Sequence changes in a nanobody against a PqqD family protein

The target was a PqqD family protein from unclassified Elusimicrobiota, possibly a single domain of it: MKIKRNNKLPWRVIDDTVYIVNPASSYLYSLNPLGRRIWDLISKPVTLEFIIDKLYSEYDVDKETLKDDIEEFFRIMGTHHLIAN

The starting nanobody, numbered sequentially along its chain, was: QVQLQESGGGLVQAGGSLRLSCAASGRTFILYDMGWFRQAPGKEREFVAAVNGNGGNTYYADSVKGRFTISRDNAKNTVFLQMNSLKPEDTAVYYCAGNLLGVLDGGASGDWYWGKGTQVTVSS

Nothing was measured in the laboratory, and both the structures and the effect of each mutation were computed predictions.

The first step combined G26A and I30L in CDR1 with L101G in CDR3. Gly26 had grazed the target's Thr65, while Ile30 had rested against Leu34 and Tyr59 and hydrogen-bonded through its backbone to Asn32. Leu101 had nestled among the target's Tyr29, Ile76, His80 and Leu82. With these mutations installed, the nanobody was predicted to be an inferior binder. Ala26 made no steady contact, Leu30 kept only Tyr59, and Gly101 merely brushed the target. Lost hydrophobic packing was a likely cause, although the mutations could not be judged separately.

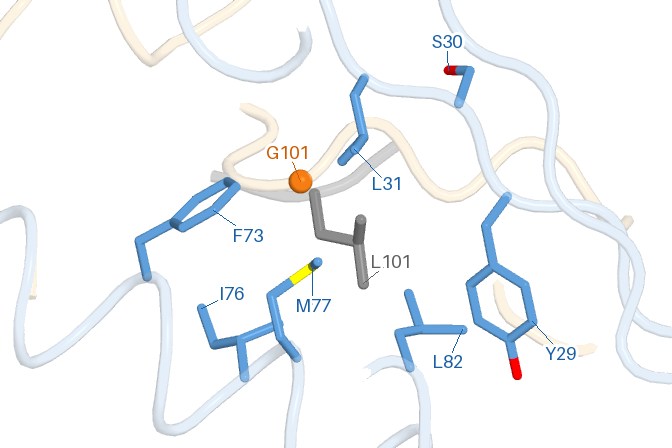
L101G near the target's Tyr29, Ile76 and Leu82, with the old side chain gray, the new one orange and target residues blue. Here and below, any dashes link polar atoms that lie close in one sampled model; the description keeps to bonds found in a majority of the models.

Step 2 returned to the starting baseline with L31Y, N57L and D105S. In CDR1, Leu31 had lain against the target's Leu34, Asp69 and Phe73, its backbone bonded to Asn32. Asn57 in CDR2 had hydrogen-bonded to Tyr19, and Asp105 in CDR3 had skimmed Tyr27. The combination was a large predicted loss for binding, and no reliable complex emerged. Tyrosine may have been too bulky for the leucine's site, but the other mutations could also have contributed.

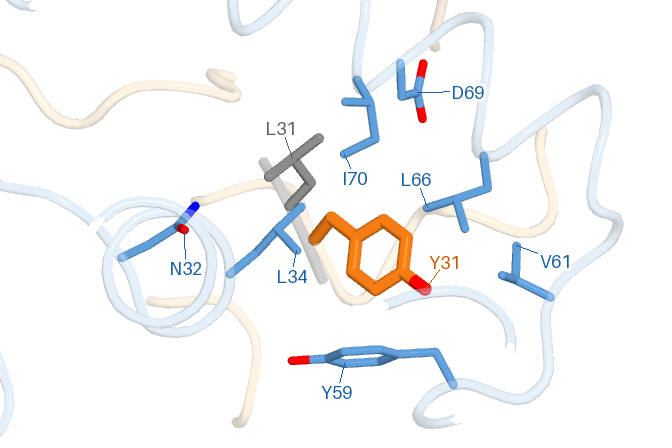
L31Y beside the target's Asn32, Leu34 and Asp69.

Step 3 made T28H alone. This CDR1 threonine had contacted the target's Val61 and Asp69, hydrogen-bonding to the aspartate through both backbone and side chain. The variant was predicted to engage the target far less strongly than the baseline did. Its position on the target became uncertain, suggesting that a larger imidazole ring could not reproduce the close fit of threonine's hydroxyl and methyl groups.

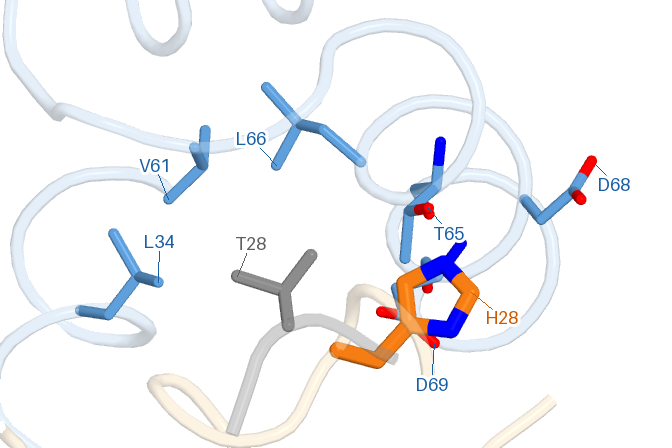
T28H laid onto the earlier design's pose, near the target's Val61, Thr65 and Asp69.

Step 4 brought together I30A, Y32M and Y113V. Ile30 had contacted the target's Asn32, Leu34 and Tyr59. Tyr32 in CDR1 had hydrogen-bonded to Asp69, and Tyr113 in CDR3 to Glu72. When these mutations entered the baseline, predicted binding was greatly weakened, with no dependable binding geometry. They removed hydrophobic bulk along with the hydroxyls that served the target's carboxylates, and any of these losses might have mattered.

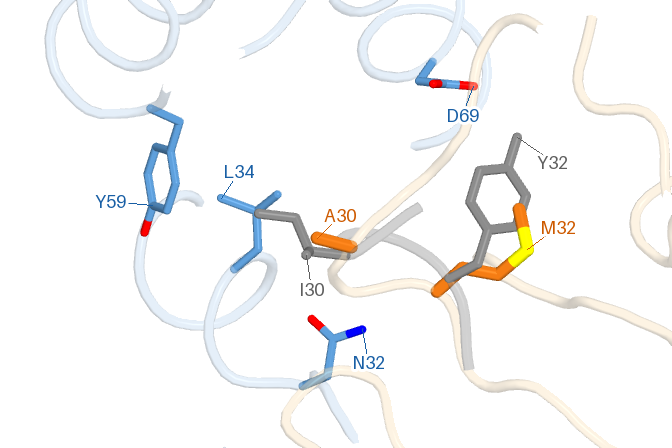
I30A and Y32M laid onto the earlier design's pose, near the target's Leu34, Tyr59 and Asp69.

Step 5 isolated L101G, removing the side chain that lay among the target's Tyr29, Ile76, His80 and Leu82. In this nanobody, the mutation reduced predicted binding. The binder shifted, Gly101 formed a backbone hydrogen bond with the target's Asn32, and Val103 reached the target's Leu31 and Phe73. Meanwhile, the binder's Leu31 lost its hold on Asn32 and Phe73. Leu101 therefore appeared to be an anchor that also kept CDR1 in place.

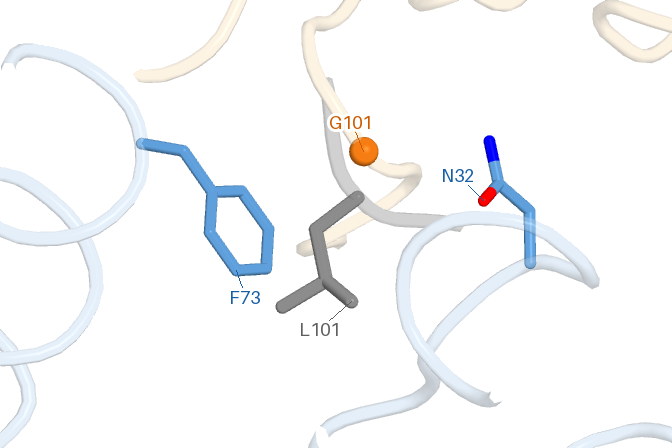
L101G with the old binder laid onto the new pose, near the target's Asn32 and Phe73.

Step 6 introduced G53W in CDR2, where the glycine had only glanced against the target's Asn32. With tryptophan installed, the nanobody was expected to be a poorer binder. The complex could not be modelled with confidence. There may have been no room for an indole ring, or the loop may have needed glycine's conformational freedom.

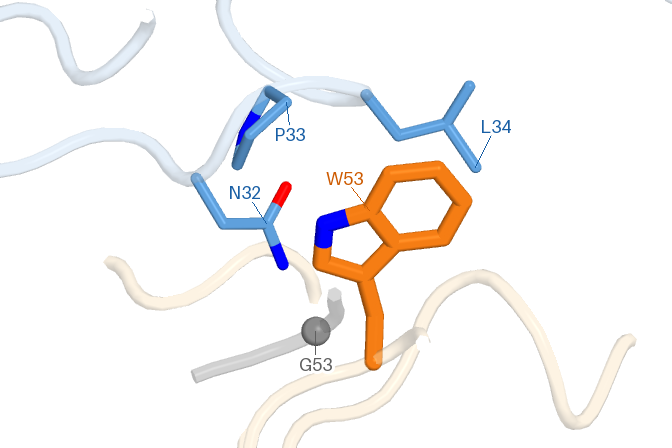
G53W near the target's Asn32, Pro33 and Leu34.

Step 7 made L104Y in CDR3. Leu104 had contacted the target's Tyr19 and Leu28, pairing backbone to backbone with the latter in its strand. The mutation was a predicted gain for binding and became part of the baseline. Tyr104 retained both the pairing and the packing with Leu28 and added a hydrogen bond to the target's Ser30. That polar contact plausibly outweighed the lost contact with Tyr19.

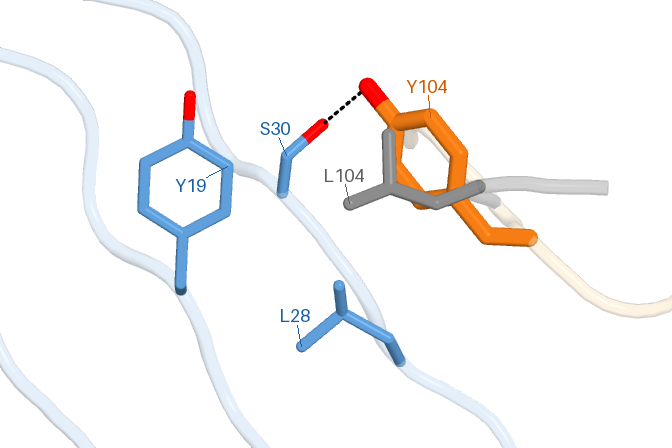
L104Y beside the target's Tyr19, Leu28 and Ser30.

Step 8 combined R27E, N54P and Y113V. Arg27 in CDR1 had formed a salt bridge with the target's Asp69, Asn54 in CDR2 had lightly touched Pro33, and Tyr113 had leaned on Glu72 and hydrogen-bonded to it. This variant was predicted to engage the target much less strongly than the baseline did, and it found no convincing placement. Glutamate might have been repelled by Asp69, proline might have distorted CDR2, and valine could not donate a side-chain hydrogen bond to Glu72. No single cause could be assigned.

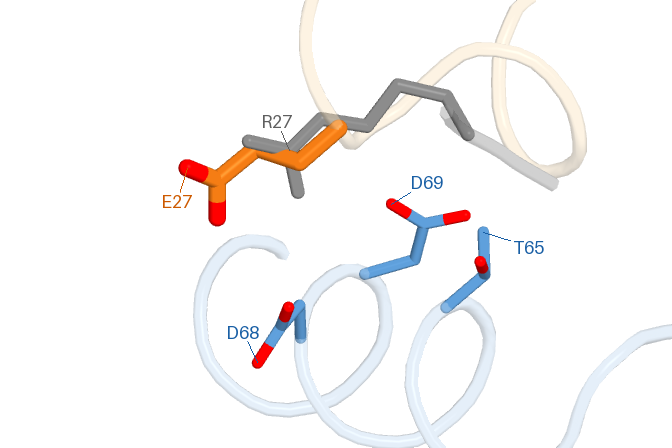
R27E near the target's Thr65, Asp68 and Asp69.

Step 9 made Y104F, deleting the hydroxyl from the tyrosine that contacted the target's Leu28 and bonded to Ser30. When it was introduced into the baseline, modelled binding was weakened. Phe104 preserved the backbone pairing and lay against both residues, but the hydrogen bond to Ser30 was gone. This supported the inference that tyrosine's advantage came from its hydroxyl more than its ring.

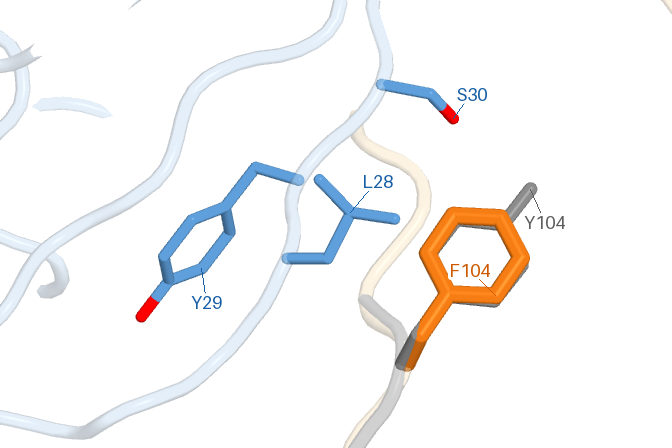
Y104F beside the target's Leu28, Tyr29 and Ser30.

Step 10 tested Y32M alone, replacing the tyrosine that lay against the target's Asp69 and hydrogen-bonded to it. The mutation sharply reduced predicted binding and left no trustworthy model of the complex. Methionine offers neither a ring nor a hydroxyl, so it probably left the carboxylate poorly satisfied. This loss alone might have been enough to explain step 4.

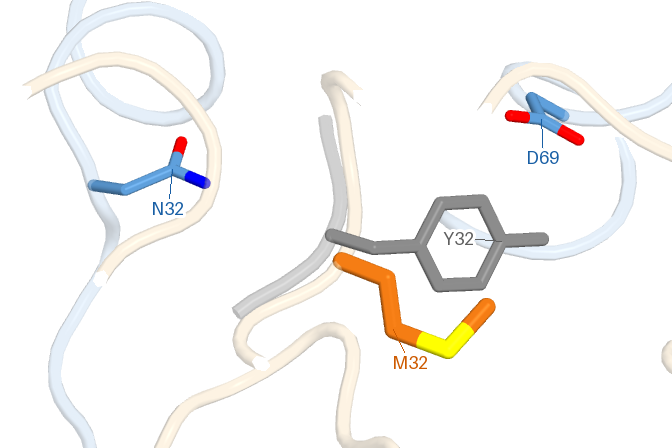
Y32M near the target's Asn32 and Asp69.

Step 11 made L101R at the leucine surrounded by the target's Tyr29, Ile76, His80 and Leu82. With arginine installed, the nanobody was predicted to be a far inferior binder. No well-defined complex was obtained, probably because this largely hydrophobic site could not accommodate a long, charged side chain.

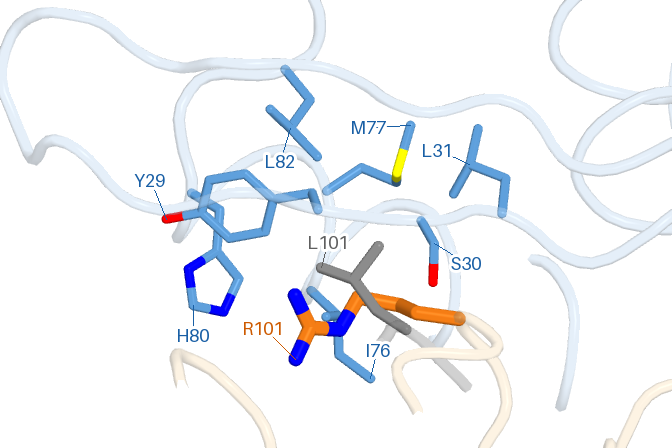
L101R among the target's Tyr29, Ile76, His80 and Leu82.

Step 12 combined N54R, D105W and Y113K. Asn54 had brushed the target's Pro33, Asp105 had rested on Tyr27, and Tyr113 had bonded to Glu72. The set was a large loss for computed binding, with the binder's placement unresolved. Lysine might have paired with Glu72, but the target's Arg75 was also close, and the other mutations added considerable bulk. Their individual effects remained unknown.

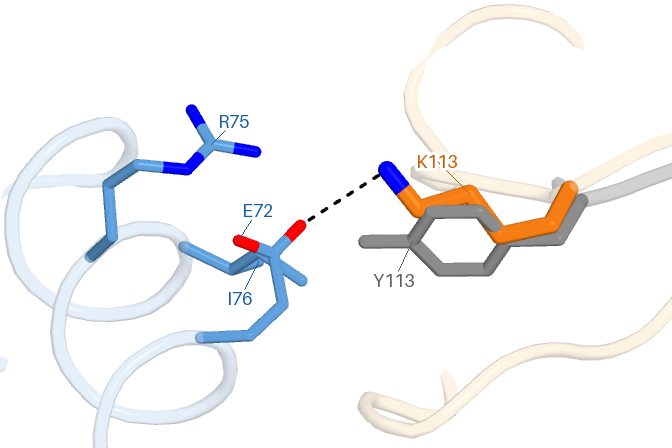
Y113K near the target's Glu72, Arg75 and Ile76.

Step 13 made L101E, again replacing the leucine held by the target's Tyr29, Ile76, His80 and Leu82. The variant was expected to engage the target far less strongly than the baseline did, and no credible arrangement was found. Since either charge fared badly and glycine also lost ground, the site seemed to need nonpolar bulk.

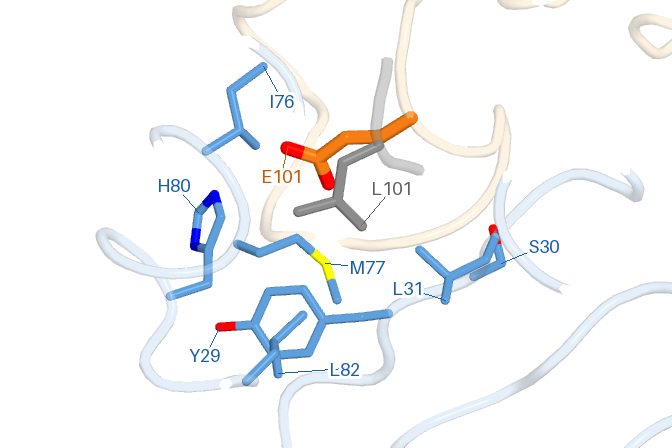
L101E among the target's Tyr29, Ile76, His80 and Leu82.

Step 14 made G102Y in CDR3, where the glycine had paired backbone to backbone with the target's Ser30. Predicted binding was left essentially unchanged, and the baseline kept glycine. Tyr102 maintained the same hydrogen bond without contacts of its own through the ring. Nearby, Leu101 reached the target's Met77 and Tyr104 reached Tyr19 and Tyr29, with no evident benefit. Position 102 apparently contributed mainly its backbone.

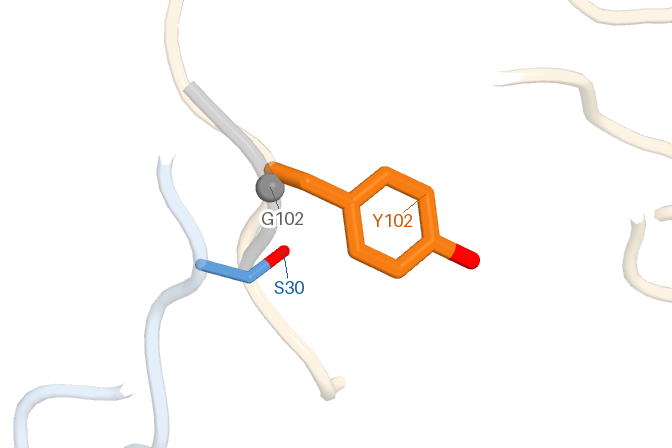
G102Y beside the target's Ser30.

Step 15 made R27M, replacing the arginine that lay against the target's Asp69 and formed a salt bridge with it. The mutation greatly boosted predicted binding and was carried forward. Met27 only grazed the target's Thr65 and Asp69, so the contacts did not explain the gain. The salt bridge was evidently dispensable, perhaps because the binder's Thr28 and Tyr32 already satisfied that aspartate.

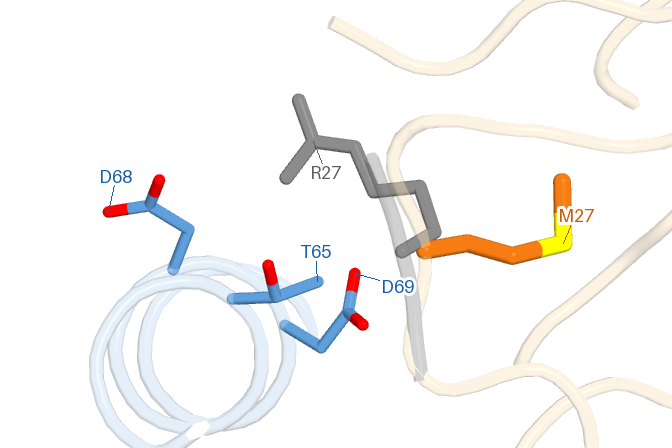
R27M near the target's Thr65, Asp68 and Asp69.

Step 16 combined G102S, V103T and Y104A in CDR3. Gly102 had paired with the target's Ser30, Val103 had contacted Tyr29 and His80, and Tyr104 had engaged Leu28 and Ser30. With these mutations installed, the nanobody was predicted to be a superior binder, and it became the baseline. Ser102 and Ala104 kept the backbone pairings, with Ala104 fitting against the target's Tyr19 and Leu28. Thr103 met Tyr27 and bonded through its backbone to Ser30. The binder's Asp105 lost Tyr27, but Leu101 reached Met77, and Ser109 settled against Tyr29 and formed a backbone hydrogen bond to His80. Thr103's bond may have compensated for the missing tyrosine hydroxyl, although no mutation could be credited alone.

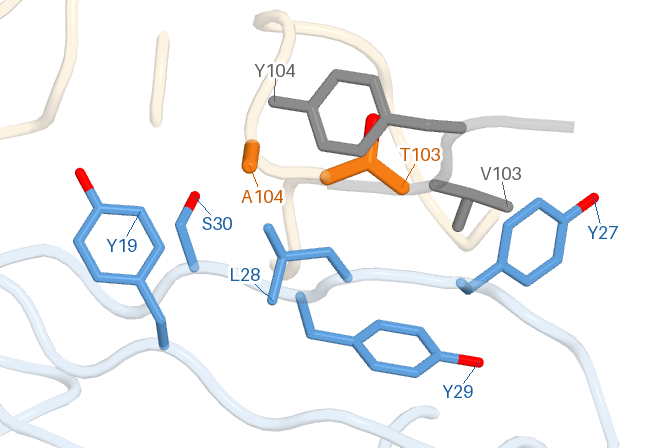
Y104A and V103T with the old binder laid onto the new pose, near the target's Tyr19, Tyr27, Leu28 and Ser30.

The best design carried R27M, G102S, V103T and L104A relative to the start. Its interface was confidently modelled, and its predicted binding was far better than that of the starting nanobody.

Its sequence was: QVQLQESGGGLVQAGGSLRLSCAASGMTFILYDMGWFRQAPGKEREFVAAVNGNGGNTYYADSVKGRFTISRDNAKNTVFLQMNSLKPEDTAVYYCAGNLLSTADGGASGDWYWGKGTQVTVSS

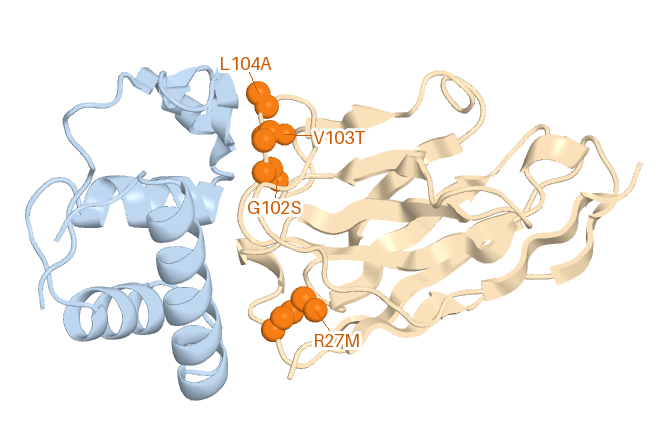
The final complex, with the target pale blue, the binder pale orange and side chains that differ from the start shown as orange spheres.

The predictions favored a binder that gripped the target's helices with hydrophobic side chains and neutral hydrogen-bond donors. Thr28 and Tyr32 supplied hydroxyls to the target's Asp69, while position 27 did better with methionine than arginine. Leu101 filled the site formed by the target's Tyr29, Ile76, Met77, His80 and Leu82. The binder's Ile30, Leu31 and Leu100 covered the surface around Leu34, Tyr59 and Phe73, although none was tested alone.

Along the target's strand, the predictions favored backbone pairing from binder positions 102 and 104 and an additional hydrogen bond to Ser30, supplied by either Tyr104 or the backbone of Thr103 among small neighbors. They disfavored charge or glycine at binder position 101, histidine at 28, methionine at 32 and tryptophan at 53. Every variant that replaced Tyr113 also fared badly, but always alongside other mutations, so keeping its hydrogen bond to the target's Glu72 was only a precaution.